# Substitutions in an antibody Fv modelled against AcpP

The target is the putative acyl carrier protein AcpP from Magnetospira sp.

Target sequence (residues written without a prefix): MSQETMETEVRHLLAAIIDTDAAALTPEAAINSFPGWDSFAHMNIMMMLNETFQVPIDETTIIRCTSLSGILEMLKT

Starting Fv (heavy chain H: and light chain L:, each numbered sequentially): VH: EVQLVQSGAEVKKPGSSVKVSCKASGYTFTDYYIHWVRQAPGQGLEWIGYINPKRDNTKYAQKFQGRVTLTSDKSTSTAYMELSSLRSEDTAVYYCARLDLSRLTMDVWGQGTTVTVSS VL: DIQMTQSPSSLSASVGDRVTITCRASEHIFHSLSWYQQKPGKVPKLLIYNIKKLHEGVPSRFSGSGSGTDFTLTISSLQPEDVATYYCQHHLSAPLTFGQGTRLEIK

All structures and binding effects described here were predicted by computer, and none was measured in the laboratory.

## 1. L:L96V

With L:L96V, the predicted affinity of the binder for the target fell. This substitution in CDR-L3 replaced leucine with a shorter, branched side chain that is still hydrophobic. Neither the starting Fv nor the mutant could be placed reliably on the target, so no particular contact could account for the decline. The starting Fv remained the parent, the design against which the next mutant was judged.

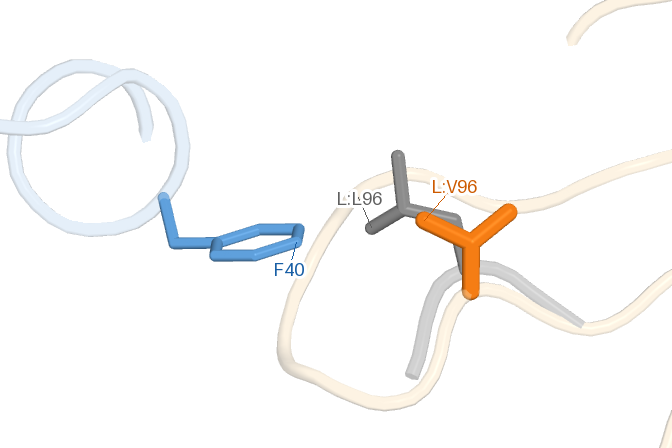
L:L96V near target F40, with the old binder laid onto the new pose, the old side chain in gray, the new one in orange and the target in blue. Dashes in these pictures mark polar contacts in a single prediction; a bond that most other predictions lack is treated as absent in the text.

## 2. L:H31L

Compared with the parent, L:H31L was predicted to bind more weakly. The CDR-L1 histidine could donate or accept hydrogen bonds, whereas the leucine side chain could do neither. Losing that ability may have mattered, but both binding modes were again too uncertain to support a structural explanation. The histidine was kept.

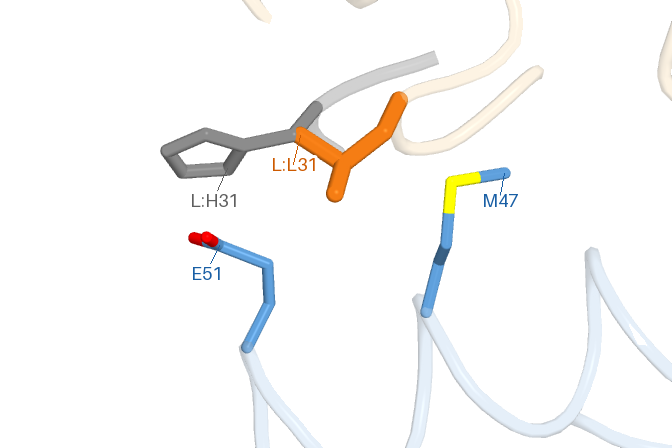
The L:H31L site with target residues M47 and E51.

## 3. H:K54E

Once H:K54E was made, the modelled interaction with the target was greatly strengthened. The substitution reversed a charge in CDR-H2, and the Fv now had a well-defined position on the target. Yet H:E54 itself made no consistent contact with AcpP, so the contacts did not explain the gain.

Simple charge matching did not explain it either, since the target carries more acidic than basic residues. An indirect effect on the shape or presentation of the loop was one possibility. This mutant became the parent.

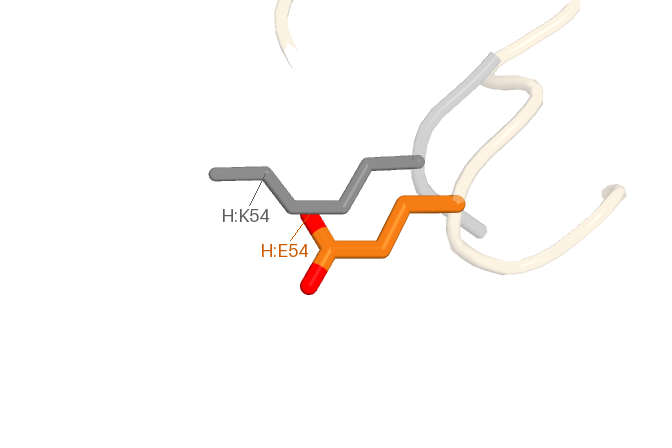
The H:K54E site, with no target residue close enough to be drawn.

## 4. H:L104E

With H:L104E, predicted affinity dropped sharply. In the parent, this CDR-H3 leucine lay against F40, M43, N44 and M47, a largely nonpolar stretch of target helix. Glutamate still reached F40 and M47 but lost the other two. The damage also spread: H:Y33 lost its hydrogen bond and packing with D38, and the backbone of L:H31 lost its hydrogen bond to E51.

A carboxylate is costly to pull out of water, and phenylalanine and methionine offer little in return. That mismatch probably unsettled the surrounding interface. The leucine stayed.

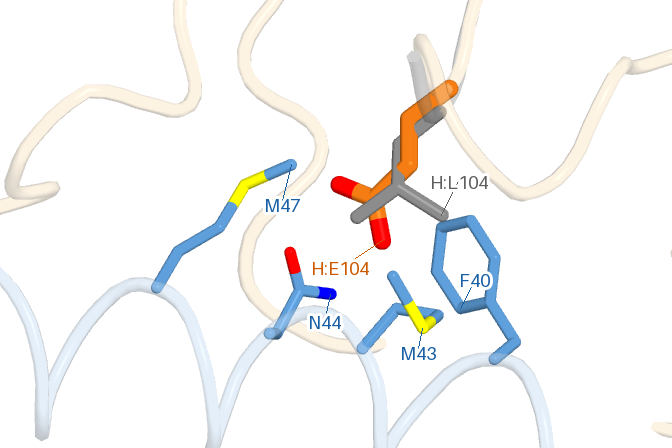
H:L104E beside target residues F40, M43, N44 and M47.

## 5. L:S93L

Set against the parent, L:S93L gave weaker predicted binding. The small CDR-L3 serine had rested against target I17, while the leucine only grazed A16 and I17. Its neighbor L:L92 gained packing against N44, but L:H91 lost a hydrogen bond to that same residue.

A larger hydrophobic side chain did not make a better contact here, even beside nonpolar target residues. The extra bulk may have nudged the loop out of its best fit with N44. Serine was retained.

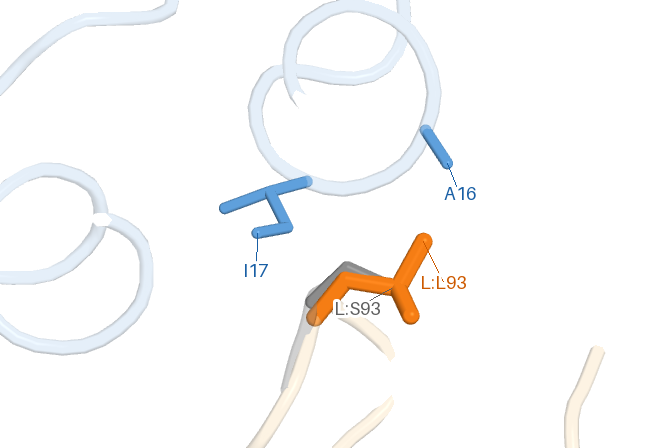
L:S93L alongside target residues A16 and I17.

## 6. L:L92G

Once L:L92G was introduced, the predicted interaction was severely undermined. The parent's CDR-L3 leucine had two roles: its side chain leaned on target I17, and its backbone hydrogen-bonded to N44. The glycine mutant had no dependable binding mode.

Glycine can form the same backbone bond in principle, but it offers no side chain for packing and makes a loop more flexible. The leucine's contact with I17 plausibly helped hold the backbone where N44 could reach it. The parent was unchanged.

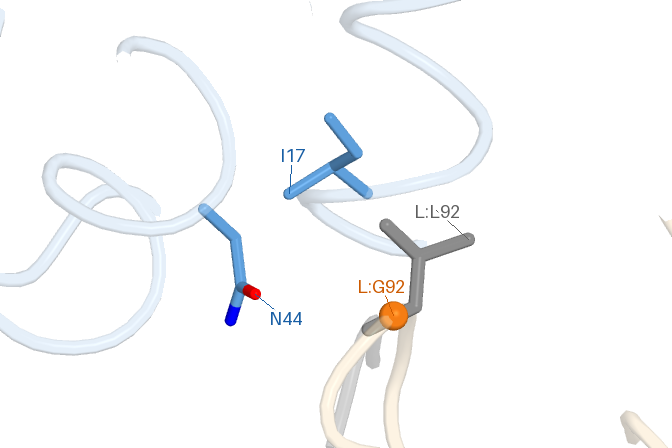
L:L92G with target residues I17 and N44, the mutant laid onto the parent's pose.

## 7. H:Y50L

With H:Y50L, the computed affinity fell steeply. The CDR-H2 tyrosine had hydrogen-bonded to target D38 and pressed against F40, whereas leucine held no lasting contact with the target. The Fv shifted, and H:Y33 lost its hydrogen bond and packing with D38, along with its hydrogen bond to the S39 backbone.

Tyrosine suits a place where an acidic residue lies near an aromatic one, because it combines a hydroxyl donor with a broad ring. Leucine lacks the donor and apparently also lacked the reach. The substitution was discarded.

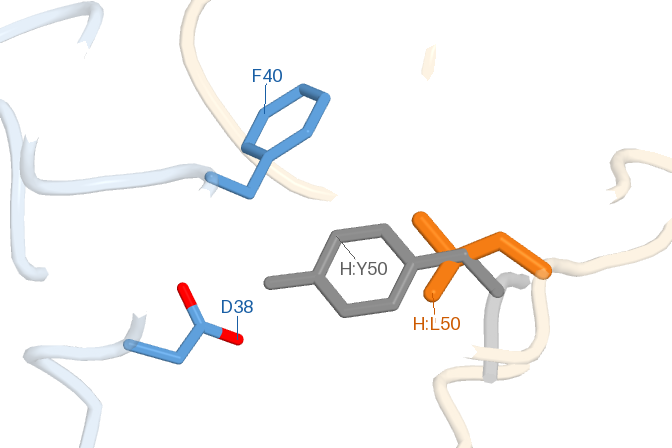
H:Y50L with target residues D38 and F40.

## 8. H:L101Y

Relative to the parent, H:L101Y was predicted to bind far more weakly. This CDR-H3 leucine had sat against target S39 and F40, and with tyrosine in its place the complex could no longer be modelled with confidence. The longer, rigid ring may have been too large for the space beside the helix, although the uncertain structure could not establish a clash. Leucine was kept.

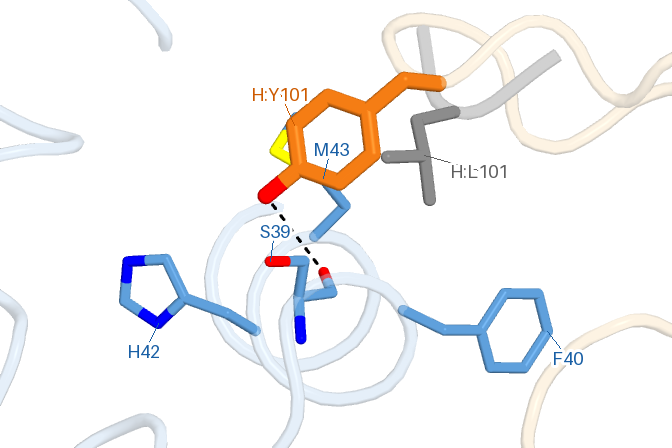
H:L101Y near target residues S39, F40, H42 and M43.

## 9. H:Y50M

Once H:Y50M was made, the modelled interaction was weakened. Methionine preserved the tyrosine's contact with target F40 but not its hydrogen bond to D38. The Fv again moved on the target. H:Y33 lost its packing against D38 and its hydrogen bond to the S39 backbone, and H:L101 came away from F40.

The penalty was smaller than with leucine, perhaps because the longer, flexible methionine could still reach F40. Together, the two mutants suggested that nonpolar contact did only part of the job at this position and that the bond to D38 helped orient the Fv. Tyrosine remained in the parent.

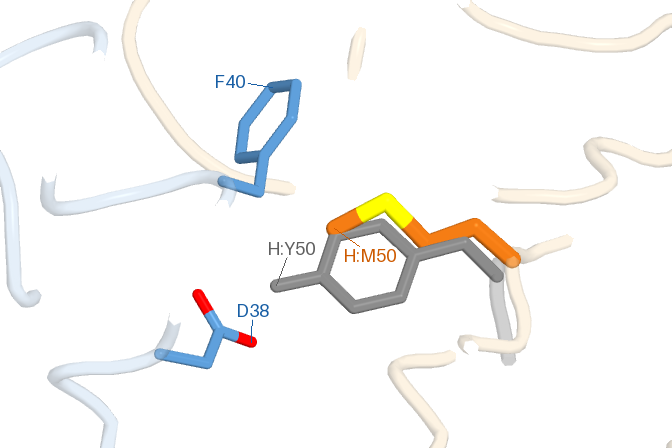
H:Y50M next to target residues D38 and F40.

## 10. L:F30I

With L:F30I, the binder's predicted affinity declined. The CDR-L1 phenylalanine had spanned target L13, M48 and E51, but isoleucine kept no stable contact. The binding mode shifted, and the adjacent L:H31 lost its packing against E51 as well as its side-chain and backbone hydrogen bonds to it.

Both side chains are hydrophobic, so size and shape were the likely difference. The flat ring seemed to bridge the target's helical surfaces and position the next residue for its polar contacts. Phenylalanine stayed.

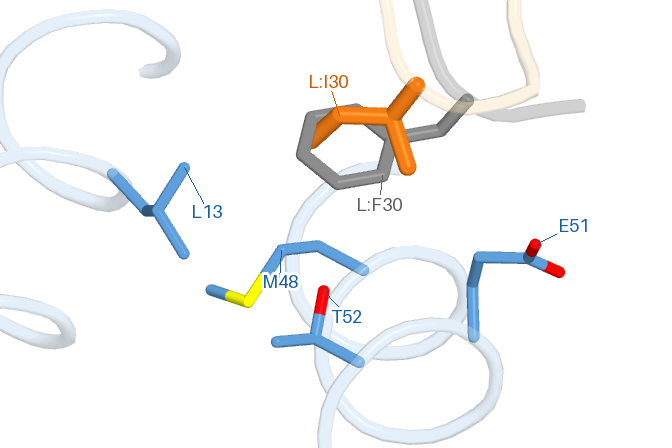
L:F30I with target residues L13, M48, E51 and T52.

## 11. H:L101G

Compared with the parent, H:L101G gave much weaker predicted binding. Glycine removed the side chain that had touched target S39 and F40, and the mutant settled into no reliable position. It probably left a gap and loosened CDR-H3. Since tyrosine had also been very costly here, the site appeared to favor a medium-sized nonpolar residue, and the leucine was again retained.

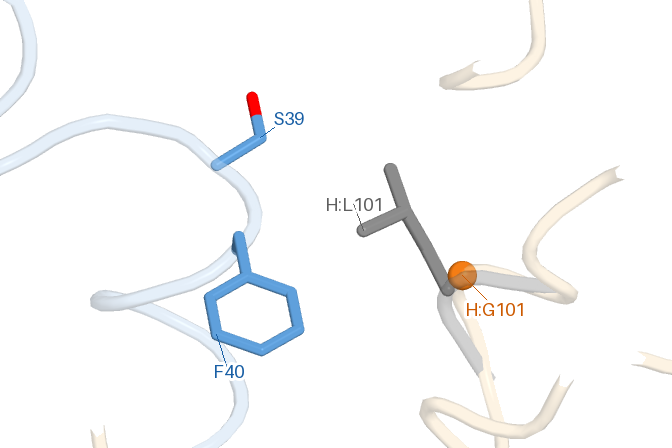
H:L101G beside target residues S39 and F40.

## 12. H:L99V

Once H:L99V was introduced, the predicted interaction was strengthened. Leucine and valine at this CDR-H3 position both touched target F40, so the differences lay among their neighbors. H:H35 gained contact with F40 and H:Y50 added packing against D38, while H:L101 gave up its contact with F40.

Shortening the side chain by one carbon may have let the F40 ring settle closer to H:H35 while keeping its surroundings nonpolar. This mutant, which also carried H:K54E, became the parent.

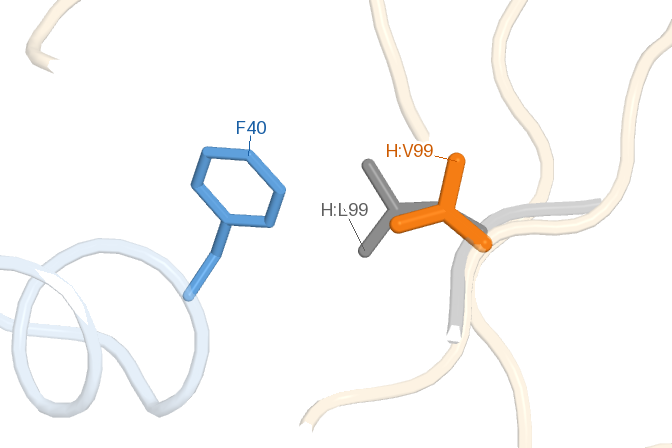
H:L99V with target residue F40.

## 13. L:H31R

With L:H31R, the predicted affinity rose. The CDR-L1 histidine had touched and hydrogen-bonded to target E51. Arginine formed a salt bridge with E51, bonded to it through the backbone, hydrogen-bonded to N50, and lay along both M47 and E51. Elsewhere, H:L101 gained contact with M43 and L:F30 with M47.

Arginine's nonpolar stem can cover a methionine while its charged tip reaches polar partners, which probably suited this mixed surface. The earlier decline with leucine was also consistent with a need for polar groups here. L:H31R was carried forward in the new parent.

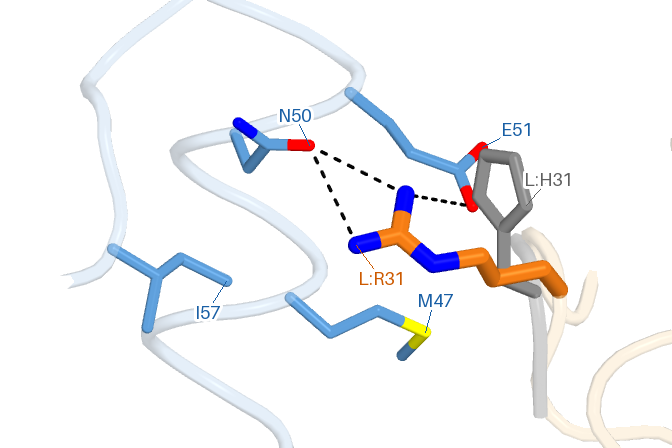
L:H31R with target residues M47, N50, E51 and I57.

## 14. L:L92D

Against the updated parent, L:L92D was predicted to bind far more weakly. Leucine had still provided the contact with target I17 and the backbone hydrogen bond to N44, whereas the aspartate mutant could not be positioned with confidence.

Aspartate resembles leucine in its branching, but it would bring a charge to a hydrophobic surface. Taken with the glycine result, this suggested that the position needed nonpolar bulk. The substitution was not kept.

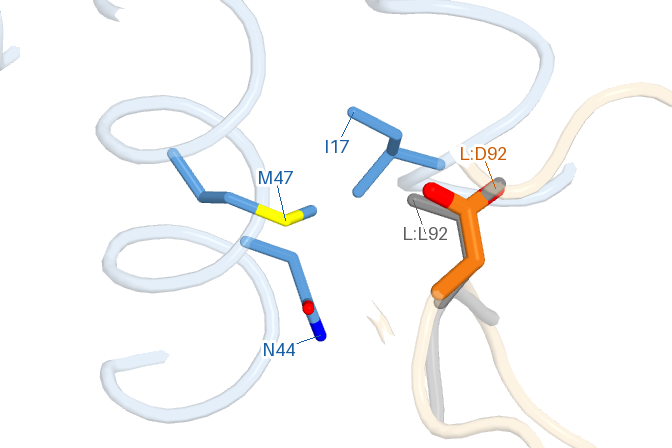
L:L92D with target residues I17, N44 and M47, the mutant laid onto the parent's pose.

## 15. L:H91Y

Once L:H91Y was made, the modelled interaction was weakened. The CDR-L3 histidine had hydrogen-bonded to target N44 through both backbone and side chain, and tyrosine kept only the backbone bond. Some contacts appeared: H:L104 touched M47, L:S32 hydrogen-bonded to N44, and L:L92 rested against N44. However, L:R31 lost its salt bridge with E51, H:L101 left M43, and L:F30 left M47.

The compact imidazole probably placed a polar atom at a distance from N44 that the longer tyrosine could not match, and the new contacts did not appear to repay the losses. Histidine was retained.

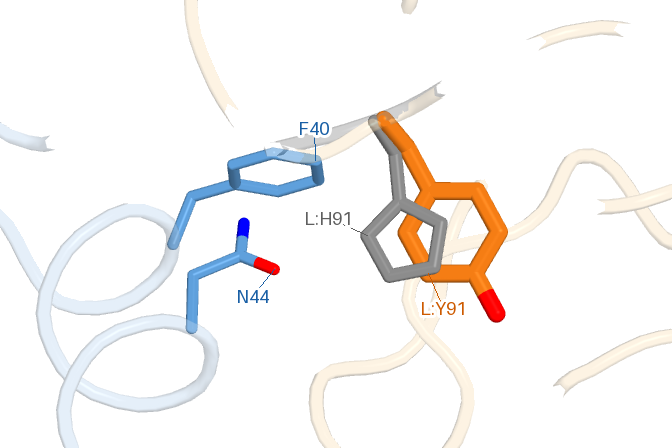
L:H91Y near target residues F40 and N44.

## The resulting Fv

The best design overall was H:K54E/H:L99V/L:H31R. It was predicted to bind far more strongly than the starting Fv, with a confidently modelled interface.

Final sequences: VH: EVQLVQSGAEVKKPGSSVKVSCKASGYTFTDYYIHWVRQAPGQGLEWIGYINPERDNTKYAQKFQGRVTLTSDKSTSTAYMELSSLRSEDTAVYYCARVDLSRLTMDVWGQGTTVTVSS VL: DIQMTQSPSSLSASVGDRVTITCRASEHIFRSLSWYQQKPGKVPKLLIYNIKKLHEGVPSRFSGSGSGTDFTLTISSLQPEDVATYYCQHHLSAPLTFGQGTRLEIK

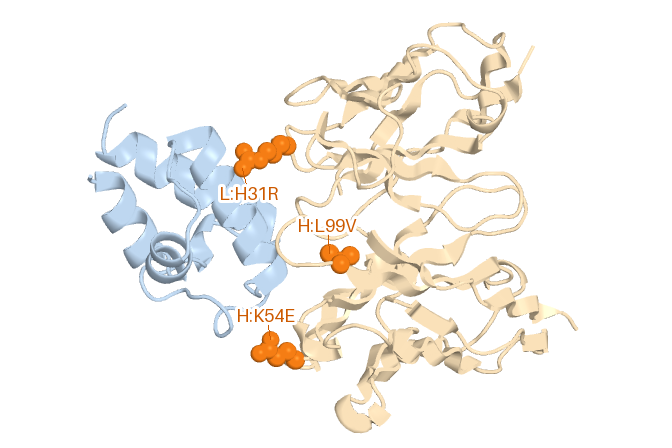
The final complex, with the target in pale blue, the binder in pale orange and the side chains that differ from the start as orange spheres.

## What the predictions favored against AcpP

The predictions favored a close-fitting, largely nonpolar pocket around target F40 and M43. F40 was surrounded by H:Y33, H:H35, H:Y50, H:V99, H:L104 and L:L96, while H:L101 and H:L104 covered M43. Valine was preferred at H:99 and leucine at H:101 and H:104. The light chain extended the hydrophobic contact, with an aromatic ring at L:30 against L13, M47 and M48, and leucine at L:92 against I17, next to a small residue at L:93.

The polar target residues favored partners of the right reach. D38 was hydrogen-bonded by H:Y33, H:Y50 and H:N57, N44 by L:H91 and the L:L92 backbone, and N50 and E51 by the long, positively charged L:R31. Glutamate was favored at H:54, for reasons the contacts did not reveal.

The changes to avoid, according to these predictions, were acidic side chains against the hydrophobic patches (H:104, L:92), glycine in place of a packing leucine (H:101, L:92), added bulk at H:101, L:91 or L:93, and nonaromatic replacements for H:Y50 and L:F30.